# Side-chain changes in a nanobody against an Aerococcus ABM domain-containing protein

Target, the ABM domain-containing protein: MFVILQKITTEAEHTEDVIKKLGDREIITEQDGFVDMSVLKGEEQEDGKDVIFVIGRWENKDAWAAWEASDKRDQPNDPDKAEIVSMTAGKFDSQVILESK

Starting nanobody, numbered sequentially along its chain: QVQLVESGGGLVQAEGSLRLSCLVSGDAFGAFNHGWYRQAPGKQREFVARIFDNGFTNYADSVRGRFTISKDNSKKTLYLQMGSLQPEDTAVYYCRLEDFIDYWGQGTQVTVSS

The two are predicted to dock like this:
């Protein structure tokens, strides 16, 4: 499985709006090979700011590459931007090492 | 806060050149993809060019071969080099961070006179 991991830091007053805005990208669910997207809110702050991780799961790297190249992303418009302090991202190959019954 | 500021627009004669810049403030320049879009009067905003985090590029057919997108990671700046400009390239040009959360600049006007 191919995983996209994004770290976002926010002022605490904006965290809920950021999480809501992340959900506004429902067109991604129409992309072949998209599995899911999860938001992790950290229990602790860094330098007085909230930390969020976004985990996007894809069946394989080619599915992500097709999304990256897709004109589905070219649609005009996020009428409101969410206020964030920083964001960084990474791409990962993932394996299930242990699995519950 | 993450902000995008475009500059470098202006009035230019047909066949001229311009270089647009987009300064990305905050710690967001390492996001996945960066793009340029434009909106002509009375039209919808349209894709112009994209640079991927791995350095690959993609262009709208209308600008392929005339425009070049690039970035300078040390200056946190996205560029659009526009050559062989035509009156139909007249538009407000916007830079965009293309991630799970999109960010847009305020736009810079490019006007190409015949």
């Amino acid at each position: 499985m191919f995983v996209i991991l994004q770290k976002i830091t926010t002022e605490a007053e904006h965290t809920e709006d950021v999480i809501k805005k992340l959900g506004d990208r429902e067109i991604i669910t129409e992309q072949d090979g998209f599995v899911d997207m999860s938001v992790l809110k950290g229990e602790e702050q860094e330098d007085g700011k909230d930390v969020i991780f976004v985990i996007g799961r894809w069946e394989n790297k080619d599915a992500w590459a097709a999304w990256e190249a897709s004109d589905k992303r070219d649609q005009p418009n996020d009428p409101d931007k969410a206020e964030i302090v920083s964001m960084t991202a990474g791409k990962f190959d993932s394996q299930v090492i242990l699995e519950s019954k | 806060q993450v902000q995008l500021v475009e500059s470098g627009g202006g009035l230019v004669q047909a066949e001229g050149s311009l270089r647009l810049s987009c300064l990305v403030s905050g710690d967001a320049f390492g996001a996945f993809n960066h793009g340029w879009y434009r909106q002509a009067p009375g039209k919808q905003r349209e894709f112009v060019a994209r640079i991927f985090d791995n350095g690959f590029t993609n262009y709208a057919d209308s600008v392929r071969g005339r425009f070049t997108i690039s970035k300078d990671n040390s200056k946190k700046t996205l560029y659009l080099q526009m050559g062989s400009l035509q009156p139909e390239d007249t538009a407000v040009y916007y830079c965009r961070l293309e991630d799970f959360i999109d960010y847009w600049g305020q736009g810079t006007q490019v006007t190409v006179s015949s």

All structures here are predicted, and every statement about binding comes from evaluating those models rather than from measurement.

Mutant 1. Combining p.Asn54Asp in CDR2 with p.Phe100Leu, p.Ile101Leu and p.Asp102Gly in CDR3 is predicted to impair binding. In the starting design, Phe100 rests against target Ile4, Gln6, Met37 and Val54, Ile101 meets target Leu22, and Asp102 forms a salt bridge with target Arg25. Glycine cannot keep that bridge, but the mutant has no reliable pose, so the cause is uncertain. The starting design remains the current lead.

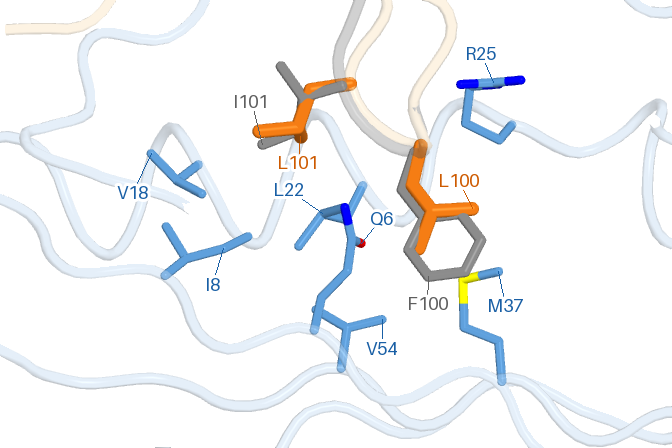
Changes p.Phe100Leu and p.Ile101Leu near target Leu22, Met37 and Val54, with old side chains gray, new ones orange and target residues blue. Here and below, any dashes link polar atoms that lie close in one sampled model; the text goes by what most predictions agree on, which may be fewer bonds.

Mutant 2. The pair p.Phe100Gln and p.Ile101Leu is predicted to boost binding. Gln100 still touches target Met37, and its amide hydrogen-bonds to the backbone of target Leu22 and Arg25, which a phenyl ring cannot do. Leu101 reaches beyond target Leu22 to Val18, Lys21 and Ile84. Either the polar bonds or the wider hydrophobic contact could explain the gain. Both changes enter the current lead.

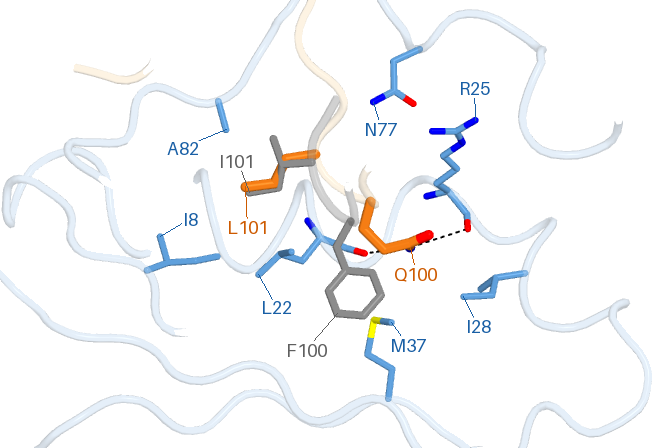
Changes p.Phe100Gln and p.Ile101Leu near target Leu22, Arg25 and Met37.

Mutant 3. Together, p.Ala31Gly in CDR1 and p.Leu97Ile, p.Gln100Leu and p.Asp102Leu in CDR3 are expected to hurt badly. In the lead, Ala31 touches target Ala89 and Leu97 touches target Met87. No dependable pose emerges, but leucines can supply neither the side-chain hydrogen bonds of Gln100 nor the salt bridge of Asp102.

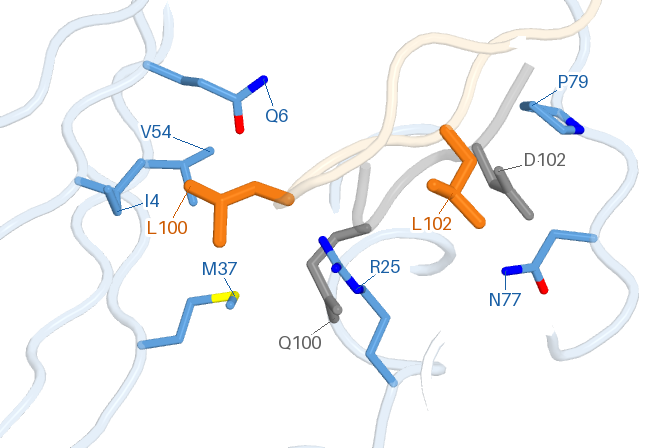
Changes p.Gln100Leu and p.Asp102Leu near target Arg25, Met37 and Val54.

Mutant 4. With p.Asp27Tyr, p.Ala28Met, p.Asp99Gln and p.Gln100Phe, binding is predicted to diminish sharply. The first two enlarge CDR1 residues that only graze the target strand around Met87. The others replace hydrogen-bonding residues, including Asp99, which bonds to target Gln6. The pose is unresolved, and since Phe100 served in the starting design, its return may not be the whole explanation.

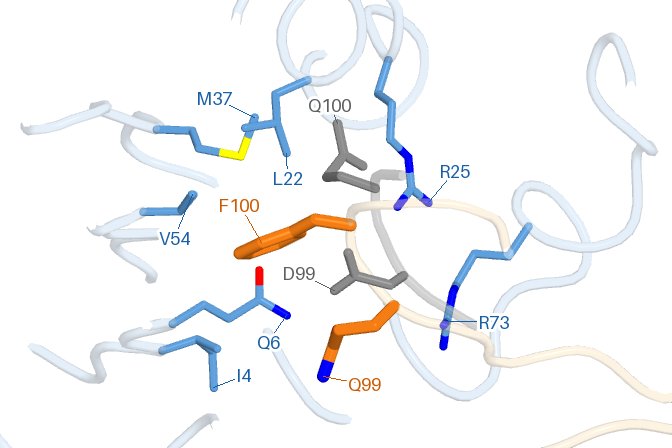
Changes p.Gln100Phe and p.Asp99Gln near target Gln6, Leu22 and Met37.

Mutant 5. Introducing p.Ala28Val and p.Gln100Asp is predicted to destabilize the complex. Aspartate is shorter than glutamine and cannot donate hydrogen bonds, so it may suit the site beside target Leu22 and Met37 poorly. Without a trustworthy pose, the bulkier Val28 is also a suspect.

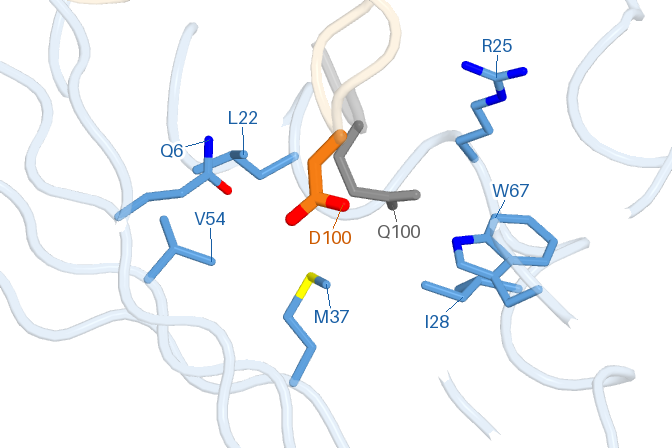
Change p.Gln100Asp, overlaid on the earlier design's pose, near target Leu22, Arg25 and Met37.

Mutant 6. The set p.Gly26Leu, p.Arg50Tyr, p.Arg96Glu and p.Leu101Ile is predicted to impair binding severely. In the lead, Gly26 has no lasting contact, Arg50 in CDR2 pairs with target Asp74, and Arg96 in CDR3 bonds to the backbone of target Arg73. Reversing the charge at 96 might seem attractive with target Arg25 nearby, but it sacrifices that hydrogen-bond donor. No reliable pose is available to separate the effects.

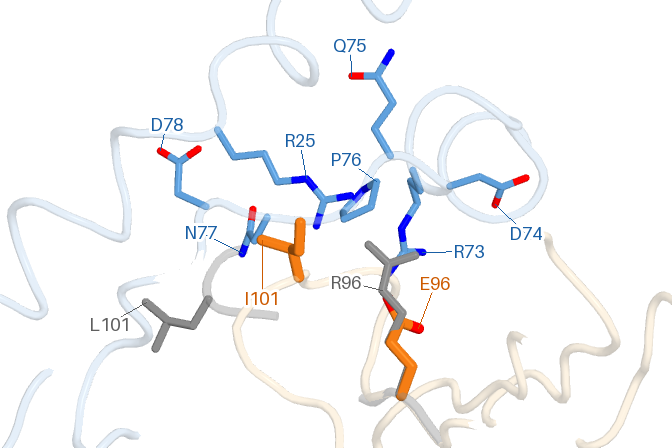
Changes p.Leu101Ile and p.Arg96Glu, overlaid on the earlier design's pose, with target Arg25, Arg73 and Asp74.

Mutant 7. Making p.Asn54Asp and p.Tyr103Leu is expected to help. Position 54 makes no lasting target contact in either form. In CDR3, Tyr103 lies against target Lys81, Ala82 and Ile84 and bonds to the Ala82 backbone, whereas Leu103 settles against target Ile84 and Met87, good partners for an aliphatic side chain. The backbone of binder Phe29 also gains hydrogen bonds to target Met87 and Ala89, although Gln100 loses its bond to target Leu22. Leu103 is the likelier contributor, but it is not tested alone. Both changes join the current lead.

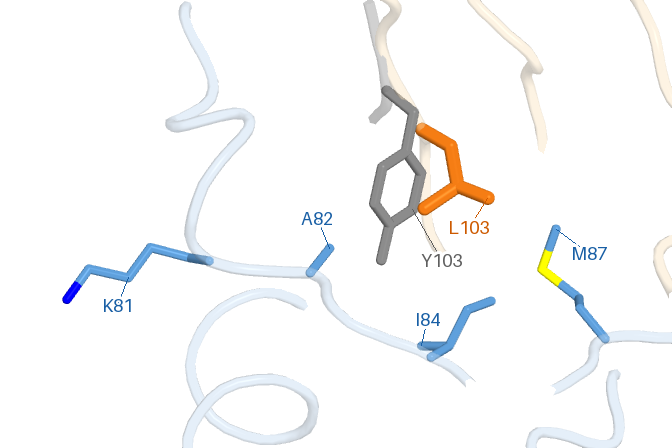
Change p.Tyr103Leu near target Lys81, Ala82, Ile84 and Met87.

Mutant 8. The changes p.Ala28Val, p.Gly30Phe, p.Leu101Thr and p.Asp102Pro are predicted to destabilize the complex greatly. Ala28 and Gly30 only brush the target, but Leu101 now sits among target Ile8, Val18, Leu22 and Ile84, and Asp102 bridges to target Arg25 and Arg73. The new pose is uncertain. Threonine would plausibly underfill the hydrophobic site, while proline removes the charge and constrains the loop.

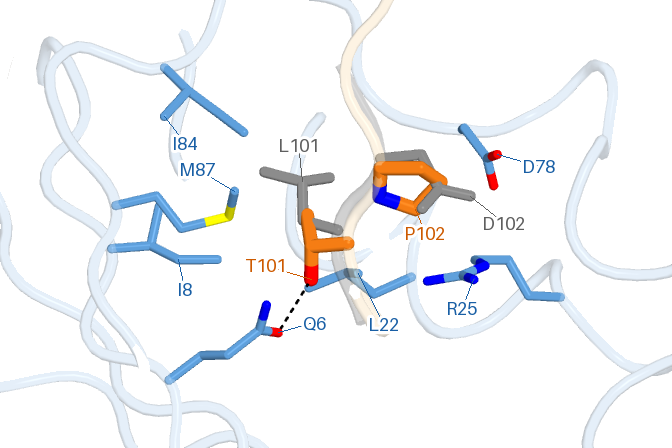
Changes p.Leu101Thr and p.Asp102Pro near target Ile8, Leu22, Arg25 and Ile84.

Mutant 9. Combining p.Phe29Gln, p.Phe52Leu, p.Asp99Thr and p.Asp102Gln is predicted to improve binding greatly. Gln29 keeps the backbone bond to target Met87 but not to Ala89, and Leu52 in CDR2 meets target Glu68 as phenylalanine did. Thr99 trades hydrogen bonds for close contact with target Gln6 and Ala89. Gln102 lies against target Arg25, while binder Glu98 takes over the salt bridges to Arg25 and Arg73. One acid may serve these arginines better than a cluster of mutually repelling ones, though no change is isolated. This mutant becomes the current lead.

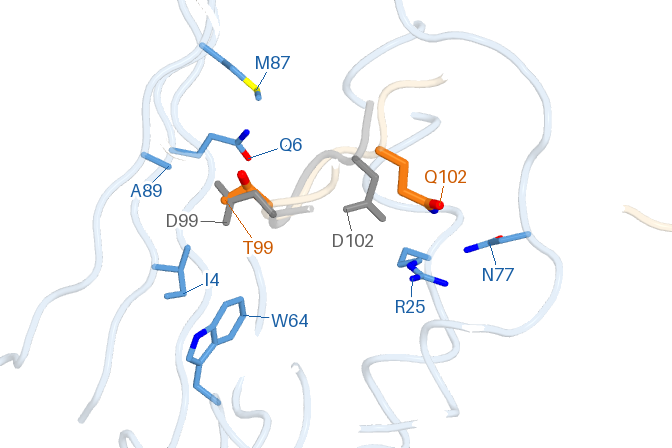
Changes p.Asp99Thr and p.Asp102Gln near target Gln6, Arg25 and Ala89.

Mutant 10. The CDR1 pair p.Asp27Met and p.Ala31Asn is expected to hurt considerably. Met27 preserves the contact with target Ser86 and the backbone bond to Met87. Asn31 even adds a backbone bond to target Ala89 and touches Lys91. These contacts do not explain the loss.

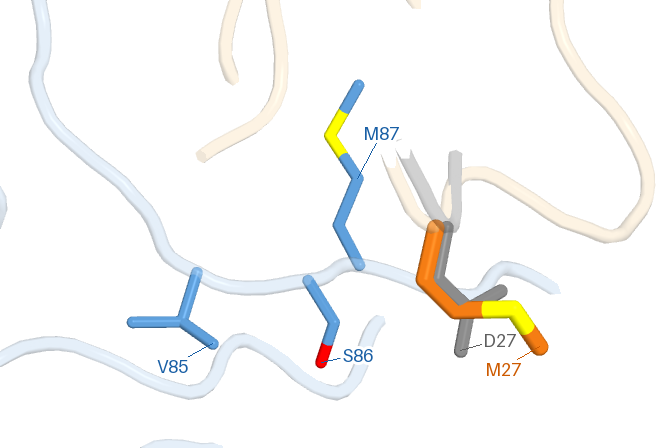
Change p.Asp27Met beside target Val85, Ser86 and Met87.

Mutant 11. With p.Asp27Ser and p.Arg50Tyr, predicted binding is essentially unchanged. Ser27 keeps the contacts of aspartate, whose hydrogen bond uses only the main chain. Tyr50 gives up the salt bridge to target Asp74 and a bond to the Ala69 backbone, and merely skims that surface. The bridge therefore appears dispensable here, unless something else compensates. Neither change is kept.

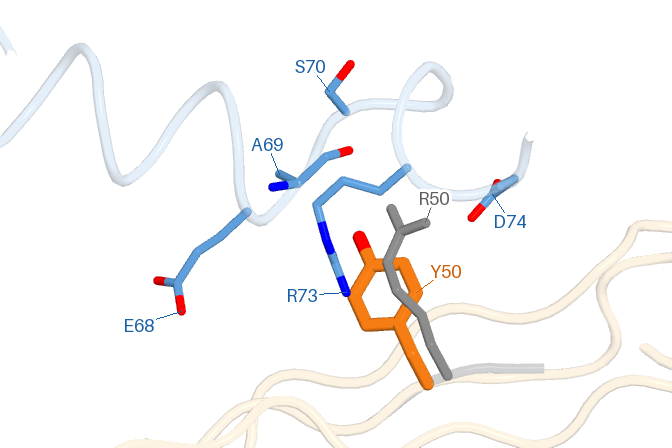
Change p.Arg50Tyr near target Glu68, Ala69, Arg73 and Asp74.

Mutant 12. Together, p.Asp27Glu, p.Ala31Asp, p.Thr99Leu and p.Leu103Pro are predicted to diminish binding steeply. The nanobody shifts: Glu27 loses its hold on the target, and binder Val2 moves its backbone bond from target Ile84 to Met87. Asp31 bonds to target Lys91 and Leu99 adds contact with Met87, while Pro103 no longer reaches target Ala82. The new contacts apparently do not repay the altered pairing along the strand.

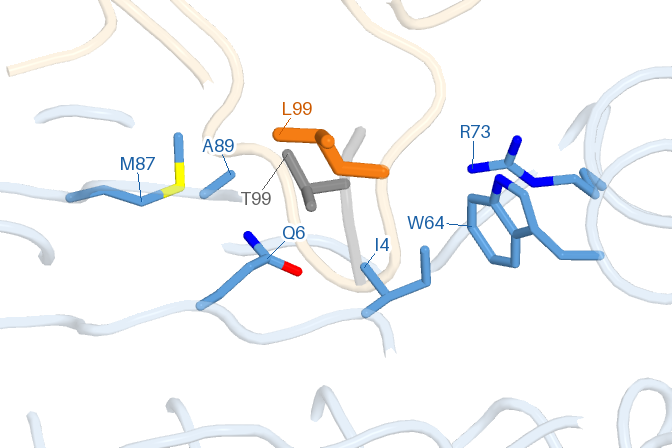
Change p.Thr99Leu near target Gln6, Arg73, Met87 and Ala89.

Mutant 13. Introducing p.Asn33Trp in CDR1 and p.Glu98Leu in CDR3 is predicted to impair binding markedly. Trp33 extends the contact of asparagine from target Arg73 to Asp74. Leu98 still touches Arg73, but the salt bridges to target Arg25 and Arg73 are gone. Leaving those arginines without their acidic partner is a likely cause, although tryptophan's bulk may contribute.

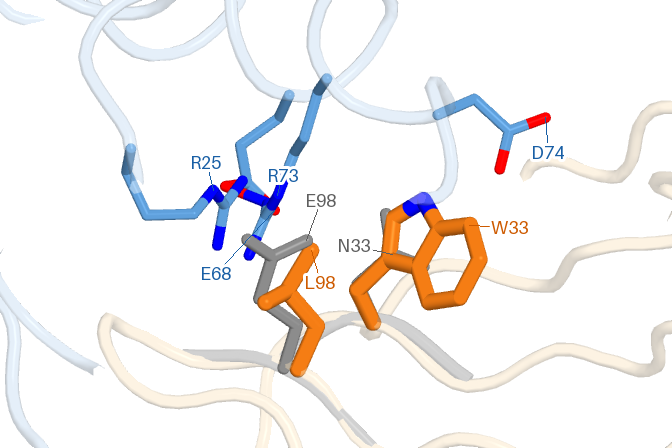
Changes p.Asn33Trp and p.Glu98Leu near target Arg25, Arg73 and Asp74.

Mutant 14. The pair p.Thr99Asp and p.Leu101Thr is expected to hurt substantially. It restores a charge beside binder Glu98 and puts a small polar residue where leucine meets target Ile8, Val18, Leu22 and Ala82. No credible pose results. Earlier leads tolerated Asp99, whereas both Thr101 mutants fare badly, which casts more suspicion on position 101.

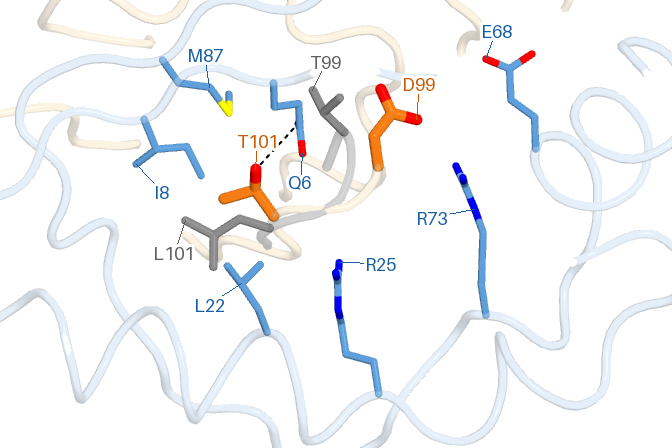
Changes p.Leu101Thr and p.Thr99Asp near target Gln6, Ile8 and Leu22.

Mutant 15. The set p.Asp27Ser, p.Ala28Pro, p.Phe32Trp and p.Leu52Phe is predicted to destabilize the complex severely. Ser27 and Phe52 have each been tolerated before, so attention falls on the other two. Proline may distort CDR1 beside target Met87, and tryptophan may crowd the space Phe32 fills among target Trp64, Ala89, Gly90 and Lys91. The pose is too uncertain to confirm either idea.

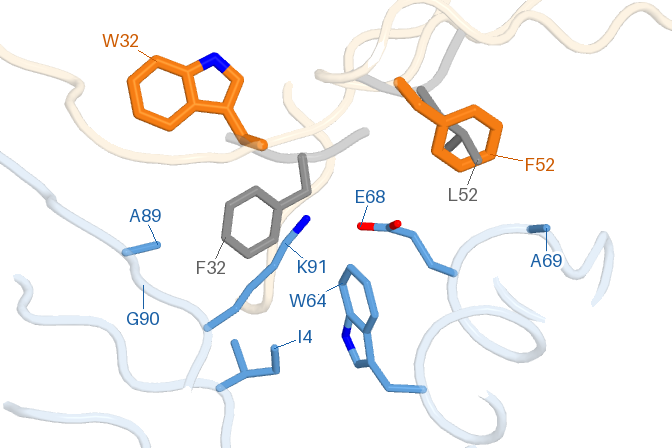
Changes p.Phe32Trp and p.Leu52Phe near target Trp64, Glu68, Ala89 and Lys91.

Mutant 16. With p.Ala28Val and p.Thr99Gly, binding is predicted to diminish. Val28 makes less contact with target Met87 than alanine does, despite its size. Gly99 gains a backbone bond to target Arg25 but has no side chain to set against Gln6 and Ala89. Poorer packing at either position could explain the result, and the current lead stands.

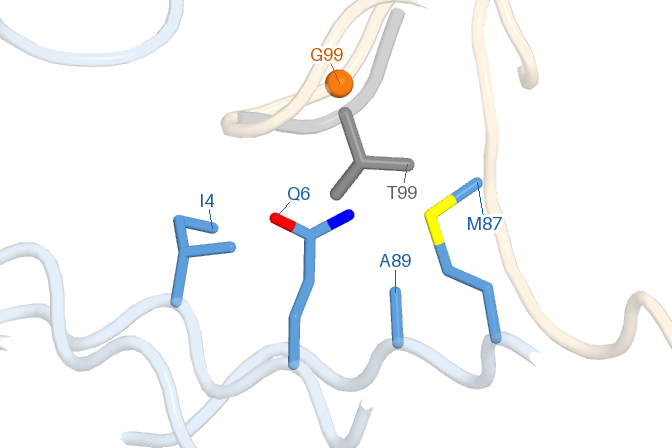
Change p.Thr99Gly near target Gln6, Met87 and Ala89.

The best design overall is mutant 9, which also carries the changes from mutants 2 and 7. It is predicted to bind far better than the starting nanobody, with moderate confidence in the modelled interface.

Final sequence: QVQLVESGGGLVQAEGSLRLSCLVSGDAQGAFNHGWYRQAPGKQREFVARILDDGFTNYADSVRGRFTISKDNSKKTLYLQMGSLQPEDTAVYYCRLETQLQLWGQGTQVTVSS

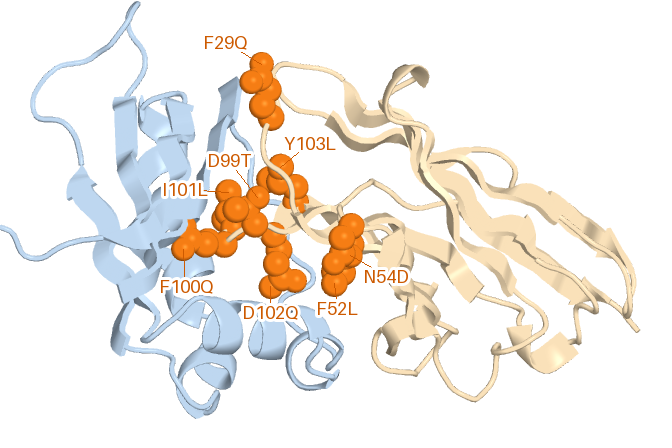
The final complex, with the target pale blue, the binder pale orange and side chains that differ from the start as orange spheres.

The predictions favor an interface centered on CDR3, though every inference comes from combined changes. Leucines at binder positions 101 and 103 cover the hydrophobic surface formed by target Ile8, Val18, Leu22, Ala82, Ile84 and Met87. Position 100 suits glutamine, which in the final model touches target Ile4 and Met37 and bonds to the backbone of Val54 and Gly56. Glu98 pairs with target Arg25 and Arg73, with neutral polar Thr99 and Gln102 nearby.

Outside CDR3, the models favor backbone pairing of binder Val2, Asp27 and Gln29 with the target strand at Ile84 and Met87, a small residue at 28, and phenylalanine at 32 against target Trp64. Position 50 appears more forgiving. The predictions argue against removing the acid at 98, placing a small polar residue at 101, or adding bulk or proline where CDR1 meets the target strand.